Side-chain changes in a nanobody modelled against a YCII-related protein

A valine set between a proline and a methionine marks the site considered here, a patch of loops and helix on a YCII-related domain-containing protein from Actinomycetes. All structures were computed, and the effect of each change was judged from the modelled interface rather than measured.

Target sequence: MIWYLVIRRSERPVMESQRTLEEHLVWMRGQHERGSVLISGPSSDGTMGLYVARARSRSDAEAIAQSDPLVRDGQATIEIIEWHVHQMLGIGPFDVDALQRVEGRA

Starting nanobody: QVQLVESGGGLVQAGGSLRLSCAASGFTSRIFIVYWYRQAPGKEREWVAAINVASGKTEYADSVKGRFTISRDNAKNTVYLQMNSLKPEDTAVYYCYVFNDGSYWGQGTQVTVSA

Predicted structure:
Amino acid sequence: MIWYLVIRRSERPVMESQRTLEEHLVWMRGQHERGSVLISGPSSDGTMGLYVARARSRSDAEAIAQSDPLVRDGQATIEIIEWHVHQMLGIGPFDVDALQRVEGRA
Amino acid sequence: QVQLVESGGGLVQAGGSLRLSCAASGFTSRIFIVYWYRQAPGKEREWVAAINVASGKTEYADSVKGRFTISRDNAKNTVYLQMNSLKPEDTAVYYCYVFNDGSYWGQGTQVTVSA
């Protein structure tokens, strides 16, 4: 499994029905529950939605990103960056495939 | 407790103006985008306008462009909808909506535009 930083950009408020906005929240919840998205949130200026996706390939990460209701209507753009996480705050070396800390515990 | 409170609705003659307010409180995370929606009797709720309260950037439905203006007062945690040149078809309950870590709706304020 490879980790991808996904950036959804919109310089202006997305012009969507409330149904589409609510579908996005359900979609994101589902991605978290499946383990396809590990962390997510907006940028501090509100112009970007950012998340870390876990996928077997870039094409699989692209499929996840394109399934976002906020992307399907063409008002936002997607950038996908393959990302190698070496450290996480407070836990040291991390095994991204096992989703657990890598250390000598014995 | 999260609350969105709309105010400023009422009865107005066609061609008149109203200013709606949406006051937000109780949010633990930063609010980024505030929307106005409206629902006319027997119709689905429709999007009217939106503002990114961090950047100030706005969007409007085509049916209200040039007549409605959305604005913010971040010190008061309040968003306004100035509605000018009102038409009978603008008659609806107007809701503010926050799309954040969840879906948050106000109770709505009635706007009635008589011919």
């Amino acid at each position: 499994m490879i980790w991808y930083l996904v950036i959804r950009r919109s310089e202006r408020p997305v012009m969507e029905s409330q149904r589409t906005l609510e579908e996005h929240l359900v979609w994101m919840r589902g991605q978290h529950e499946r383990g396809s998205v590990l962390i997510s949130g907006p940028s501090s200026d509100g112009t970007m939605g950012l998340y870390v996706a876990r996928a077997r390939s870039r094409s699989d990460a692209e499929a996840i990103a394109q399934s976002d209701p906020l992307v399907r209507d063409g008002q936002a753009t997607i950038e996908i960056i393959e990302w190698h996480v070496h450290q996480m705050l407070g836990i040291g070396p991390f095994d991204v495939d096992a989703l657990q800390r890598v250390e000598g515990r014995a | 407790q999260v609350q969105l409170v709309e105010s400023g609705g009422g009865l107005v003659q066609a061609g008149g103006s109203l200013r709606l307010s949406c006051a937000a409180s109780g949010f633990t995370s930063r609010i980024f985008i505030v929307y106005w929606y409206r629902q006319a009797p027997g119709k689905e709720r429709e999007w009217v306008a939106a503002i990114n309260v961090a950047s100030g950037k706005t969007e409007y439905a085509d049916s209200v462009k040039g007549r409605f203006t959305i604005s913010r007062d971040n010190a008061k945690n309040t968003v306004y909808l100035q509605m000018n040149s009102l038409k009978p078809e603008d008659t609806a309950v107007y809701y503010c909506y926050v799309f954040n870590d969840g879906s948050y709706w106000g109770q709505g304020t009635q706007v009635t535009v008589s011919a």

Numbering runs sequentially along each chain rather than by an antibody scheme. Every mutant was made from, and compared with, the incumbent, the best design up to that point.

(1) K57R+F99V altered CDR2 and CDR3 of the starting nanobody, which had no reliable placement on the target and hence no assignable contacts. The pair was predicted to be harmful. The mutant's placement was also uncertain, leaving no structural explanation.

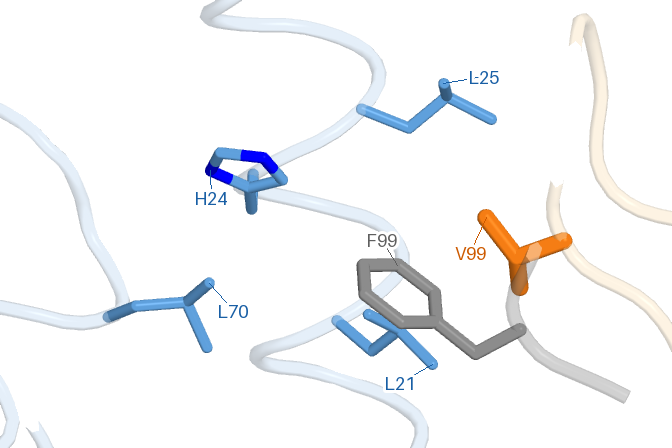
F99V with target L21, H24, L25 and L70; close-ups show old side chains in gray, new ones in orange and target residues in blue. Here and below, any dashes link polar atoms that lie close in one sampled model; some don't hold up in repeat predictions, and the text doesn't count them.

(2) F32K+Y97A removed aromatic rings from CDR1 and CDR3, neither with known contacts. Predicted affinity was lower. Again no dependable binding mode emerged, and the starting sequence remained the incumbent.

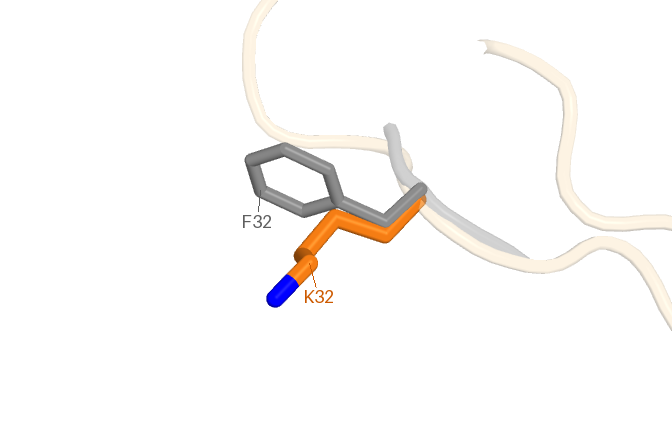
F32K, with the old binder overlaid on the new pose and no target residue near enough to draw.

(3) N52V+K57R changed two CDR2 residues of the still unplaced nanobody. This mutant had higher predicted affinity and became the incumbent. V52 lay against target V14, while R57 grazed target P13, V14 and D45. Replacing a polar amide with a small hydrocarbon plausibly suited the nonpolar valine, though neither change was tested alone.

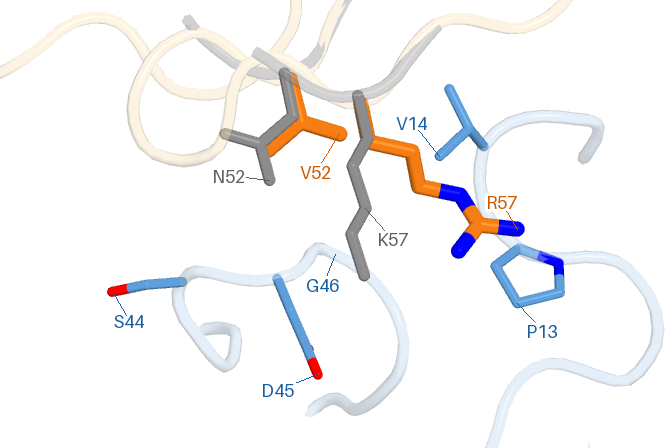
N52V+K57R, with the old binder overlaid on the new pose, beside target P13, V14, S44, D45 and G46.

(4) G102E+S103A replaced a CDR3 glycine that brushed target L25 and a serine that hydrogen-bonded to target E22. The prediction was that the pair was harmful. E102 only skimmed target L25 and R29, and A103 touched E22 without bonding to it. The missing hydroxyl may have outweighed gains elsewhere, including a salt bridge from binder E59 to target R12.

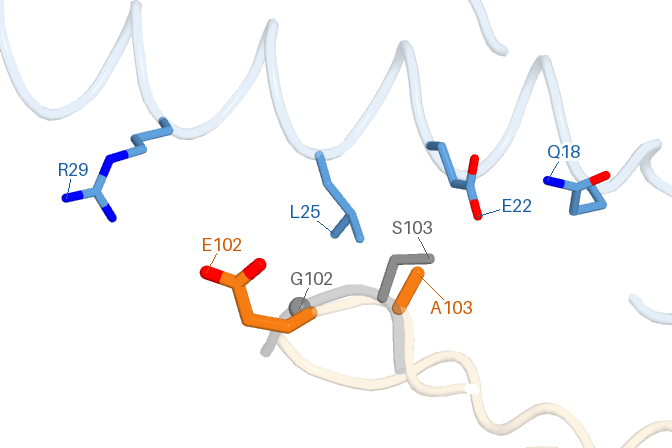
G102E+S103A with target Q18, E22, L25 and R29.

(5) Y97W enlarged a CDR3 ring that rested on target Q18. It was predicted to be helpful and was carried forward. The indole spanned target Q18, L21 and E22. Its broader cover of the helix apparently made up for two losses, the contact of binder Y35 with L21 and the hydrogen bond of binder W105 to E22.

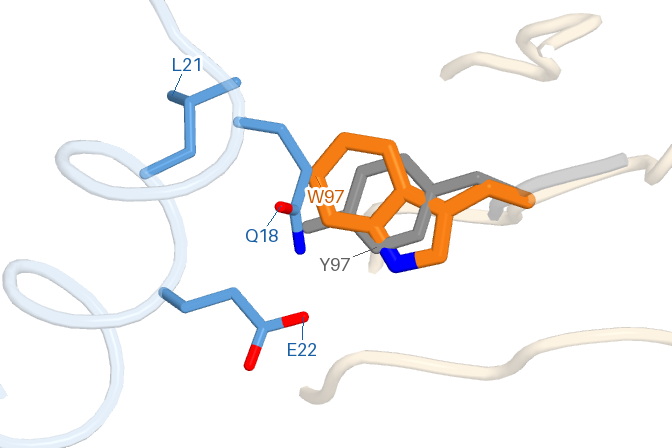
Y97W with target Q18, L21 and E22.

(6) A50I added bulk to a CDR2 residue at the fringe of target V14. Predicted affinity fell sharply. I50 met V14 more fully and binder W105 regained its bond to target E22, but binder W97 lost touch with E22. A branched side chain may have crowded this spot and shifted the fit.

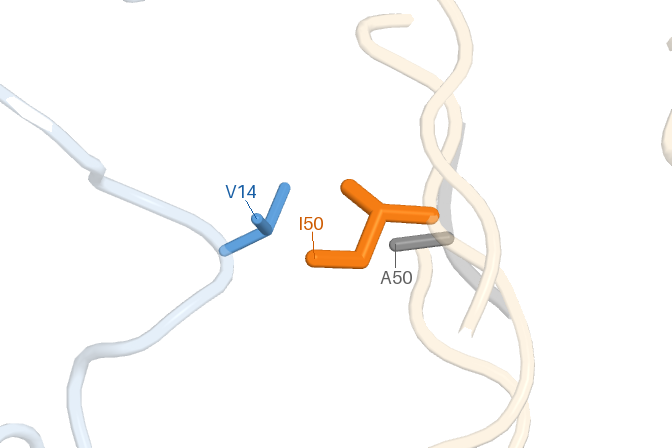
A50I with target V14.

(7) N100L replaced a CDR3 asparagine in marginal contact with target L25. The change was predicted to be harmful. Leucine came no closer, so its hydrophobic surface found little to cover. Binder F32 gained target S43 and S44 while binder W97 lost target E22, shifts that did not clearly explain the result.

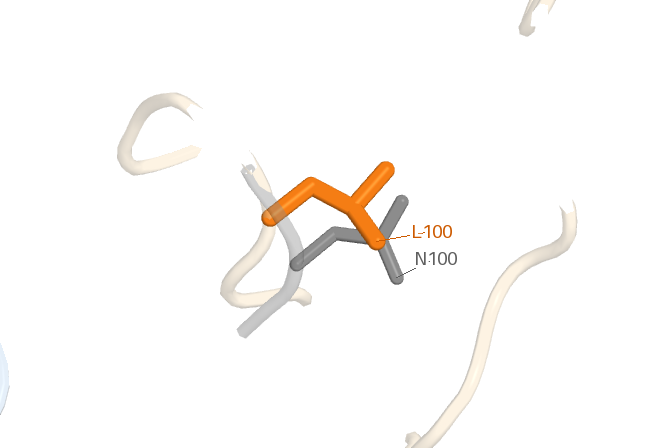
N100L, with no target residue near enough to draw.

(8) S103N exchanged the hydroxyl that bonded to target E22 for an amide. The mutant's predicted affinity was lower. N103 still lay against E22 but made no hydrogen bond, and binder W97 lost its E22 contact. Asparagine can donate hydrogen bonds, so its length or geometry was probably at fault.

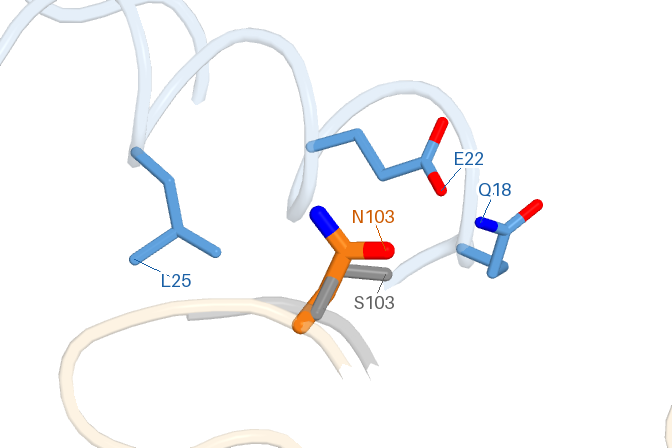
S103N with target Q18, E22 and L25.

(9) I33V+F99G trimmed a CDR1 isoleucine lying against target V14 and removed a ring that covered target L21 and L25. Together they were predicted to be harmful. V33 kept its contact, whereas G99 scarcely reached L25. Leaving the leucines without a nonpolar partner was the likelier cost.

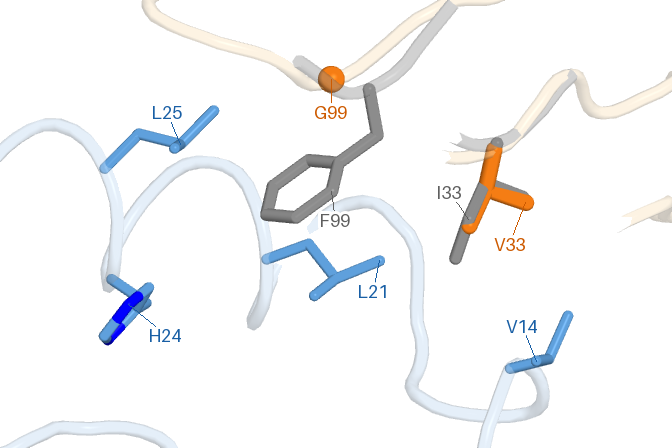
I33V+F99G with target V14, L21, H24 and L25.

(10) Y35S+G102S changed a CDR1 tyrosine that touched target V14 and hydrogen-bonded to its backbone, along with the glycine near target L25. Predicted affinity was much lower. S35 held no lasting contact, and S102 only grazed target L25 and R29. Serine was presumably too short to carry its hydroxyl to the V14 backbone.

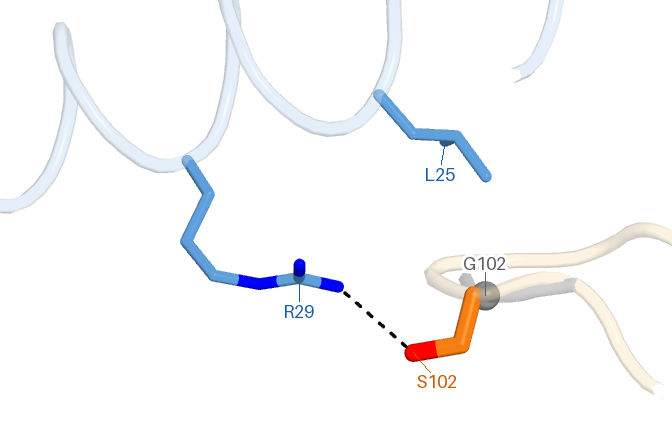
G102S with target L25 and R29.

(11) F32S+Y35V removed two CDR1 rings, one lying over target P42 and G46 and the other bonded to the target V14 backbone. This was predicted to be very harmful. The nanobody could no longer be placed with confidence, suggesting that one or both rings helped fix its orientation.

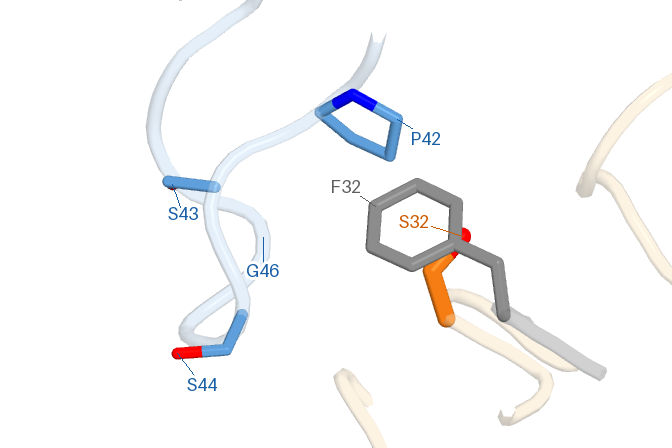
F32S with target P42, S43, S44 and G46.

(12) W97L put an aliphatic side chain in place of the indole spanning target Q18, L21 and E22. Predicted affinity dropped. Leucine kept only a faint contact with Q18, implying that the position needed a large, flat surface and that hydrophobicity alone was insufficient.

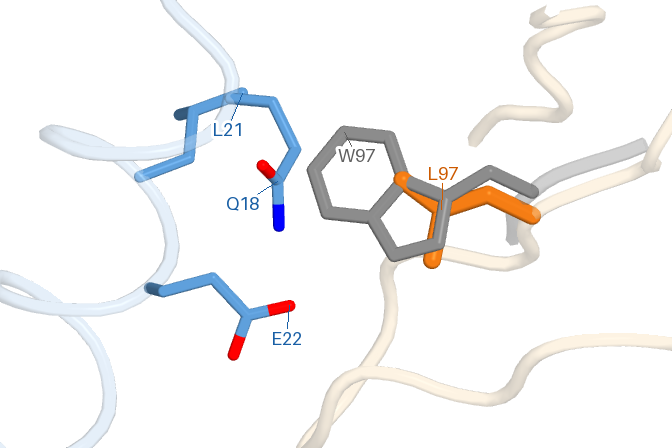
W97L with target Q18, L21 and E22.

(13) G102R placed a long, charged side chain where glycine had brushed target L25. The change was predicted to be helpful, and the mutant became the incumbent. R102 sat close to target R29, a like-charge pairing that would ordinarily repel, and binder Y35 regained target L21. Arginines can stack against each other, but the contacts did not settle the cause.

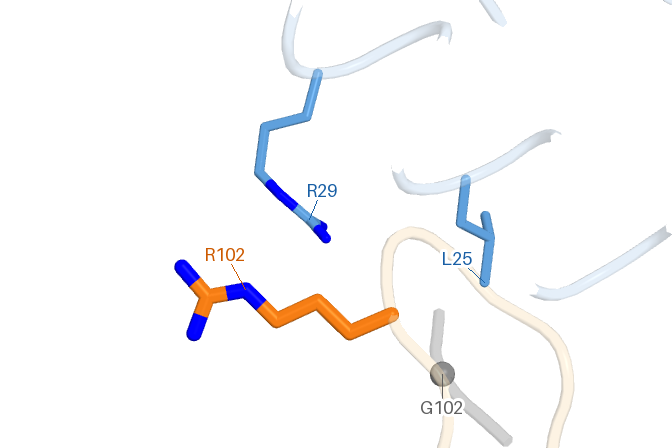
G102R with target L25 and R29.

(14) I33V+V52I shortened a side chain on target V14 and lengthened one that now rested on target G46. The exchange lowered predicted affinity. V33 nearly lost V14, I52 met V14 instead of G46, and binder Y35 lost target L21. Moving a methyl group between the two positions seemed to disturb the fit around the valine.

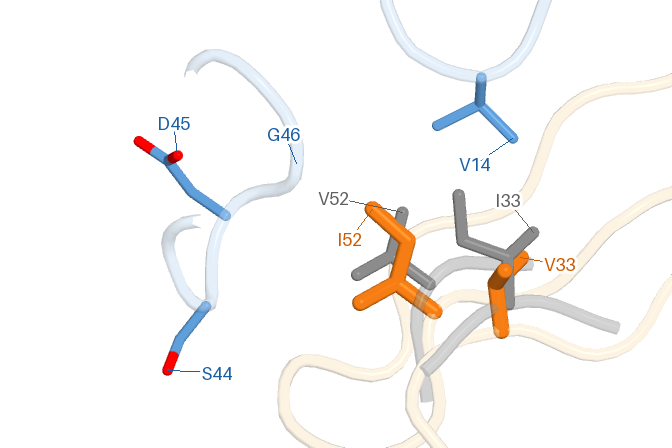
I33V+V52I with target V14, S44, D45 and G46.

(15) Y35W enlarged the ring that touched target V14 and L21 and bonded to the V14 backbone. It was predicted to be strongly harmful. Tryptophan kept all those interactions, and new ones formed with target S44 and R12, but binder F32 and V52 both lost target G46. The larger ring may have pushed its neighbours away from that loop.

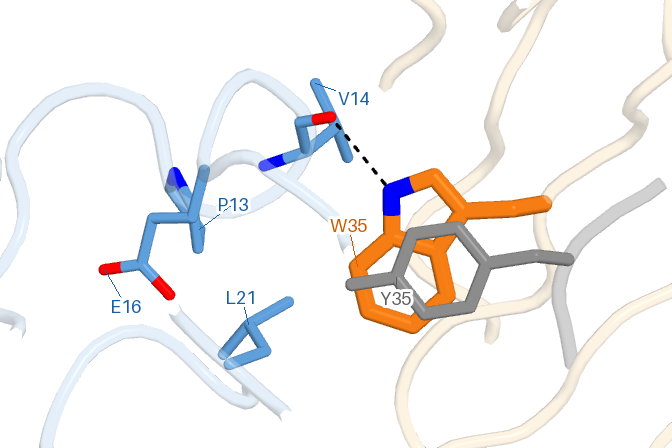
Y35W with target P13, V14, E16 and L21.

(16) F99V+D101W reduced the ring on target L21 and L25 and replaced a CDR3 aspartate that skimmed target L25 and R29. Predicted affinity rose, and both changes were kept. V99 retained L25, while W101 lay against R29 and hydrogen-bonded to it through the binder backbone. Binder Y35 and W97 lost their packing against target V14 and E22, respectively. An indole suits arginine's flat, charged group, which may explain the gain, although the changes were not separated.

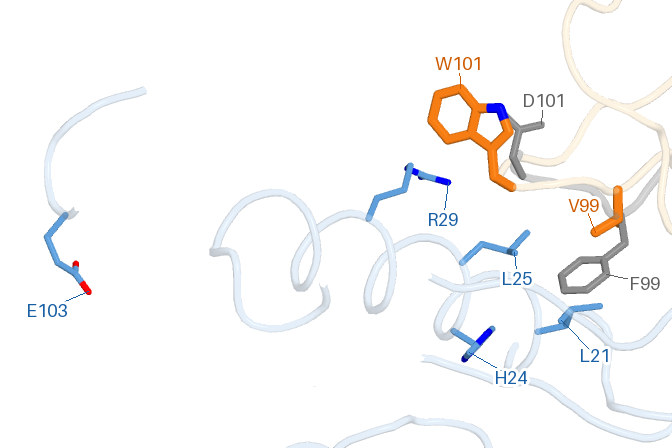
F99V+D101W with target L21, H24, L25, R29 and E103.

(17) Y35H+S103H replaced two hydrogen-bonding residues, the tyrosine directed at the target V14 backbone and the serine at target E22. A large fall in affinity was predicted. H35 hardly reached V14, and H103 touched target E22 and L25 without bonding. Losing both hydrogen bonds was the probable cause, though binder E59 also left target M15.

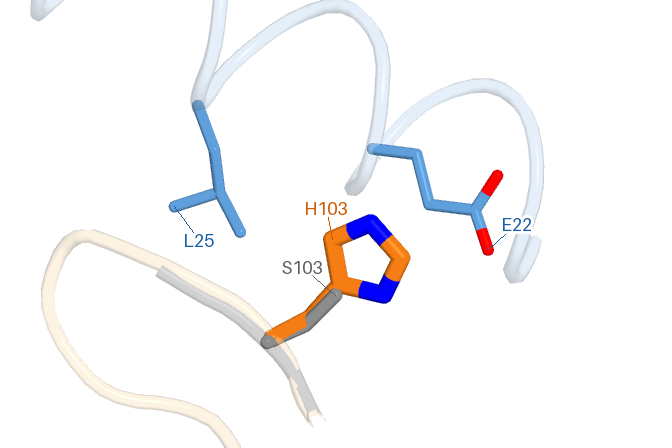
S103H with target E22 and L25.

(18) S55E+E59D changed a CDR2 serine bonded to the backbone of target S44 and a glutamate lying along target V14 and M15. The combination was predicted to be harmful. E55 lost the bond and brought its negative charge close to target D45, while the shorter D59 kept only M15. Either repulsion or lost contact could have been responsible.

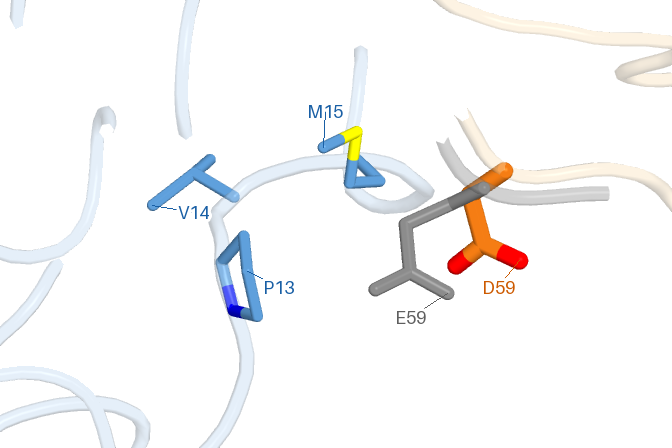
E59D with target P13, V14 and M15.

(19) S103R replaced the serine bonded to target E22 with a residue complementary to the glutamate in charge. Predicted affinity was far lower. R103 formed a salt bridge with E22 and a hydrogen bond to the target Q18 backbone, but binder W97 lost target L21 and binder W105 lost Q18. The long side chain probably made its bonds at the expense of the aromatic packing.

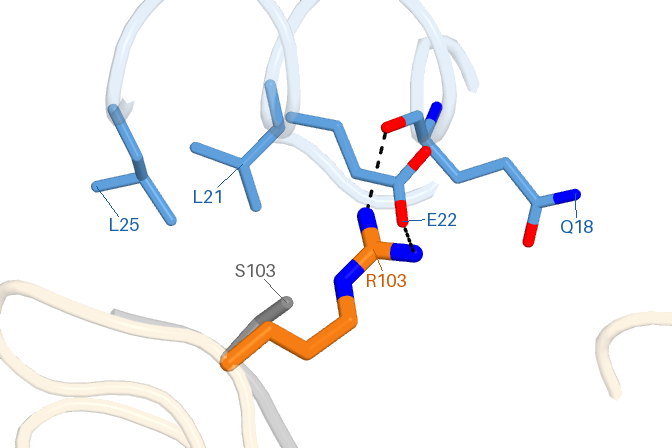
S103R with target Q18, L21, E22 and L25.

The best design overall was mutant 16, carrying N52V+K57R+Y97W+F99V+D101W+G102R. Its predicted affinity was far higher than that of the start, and its interface was modelled with confidence.

Final nanobody: QVQLVESGGGLVQAGGSLRLSCAASGFTSRIFIVYWYRQAPGKEREWVAAIVVASGRTEYADSVKGRFTISRDNAKNTVYLQMNSLKPEDTAVYYCWVVNWRSYWGQGTQVTVSA

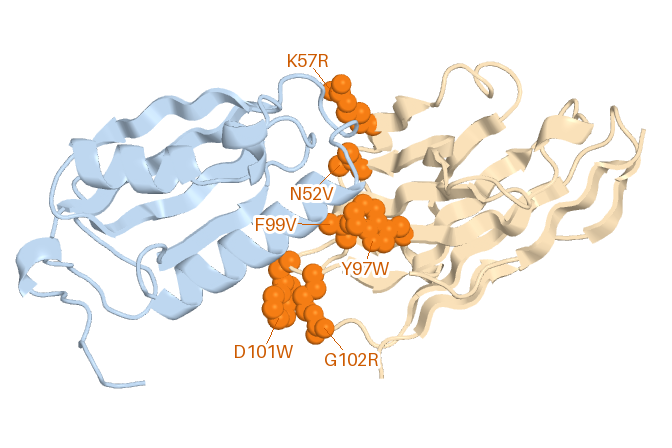
The final complex, with the target in pale blue, the binder in pale orange and side chains differing from the start as orange spheres.

On the target's helix, the predictions favored broad aromatic cover. Binder W97 lay over target Q18 and L21, with framework Y37 and W105 also on Q18. A modest nonpolar residue at binder position 99 sufficed for target L25, while W101 and, despite its charge, R102 lay against target R29. Serine was preferred at binder position 103, where its short hydroxyl bonded to target E22.

On the loops, they favored tyrosine at binder position 35, bonded to the target V14 backbone, and serine at 55, bonded to the target S44 backbone. Binder F32 covered target P42 and G46, R57 met P13, and E59 and framework W47 met M15. They argued against extra bulk at binder positions 35, 50 and 103, against stripping side chains from 32, 35, 97 or 99, and, less certainly, against an acid beside target D45. A new contact, even a salt bridge, was no assurance of higher predicted affinity when the packing around it suffered.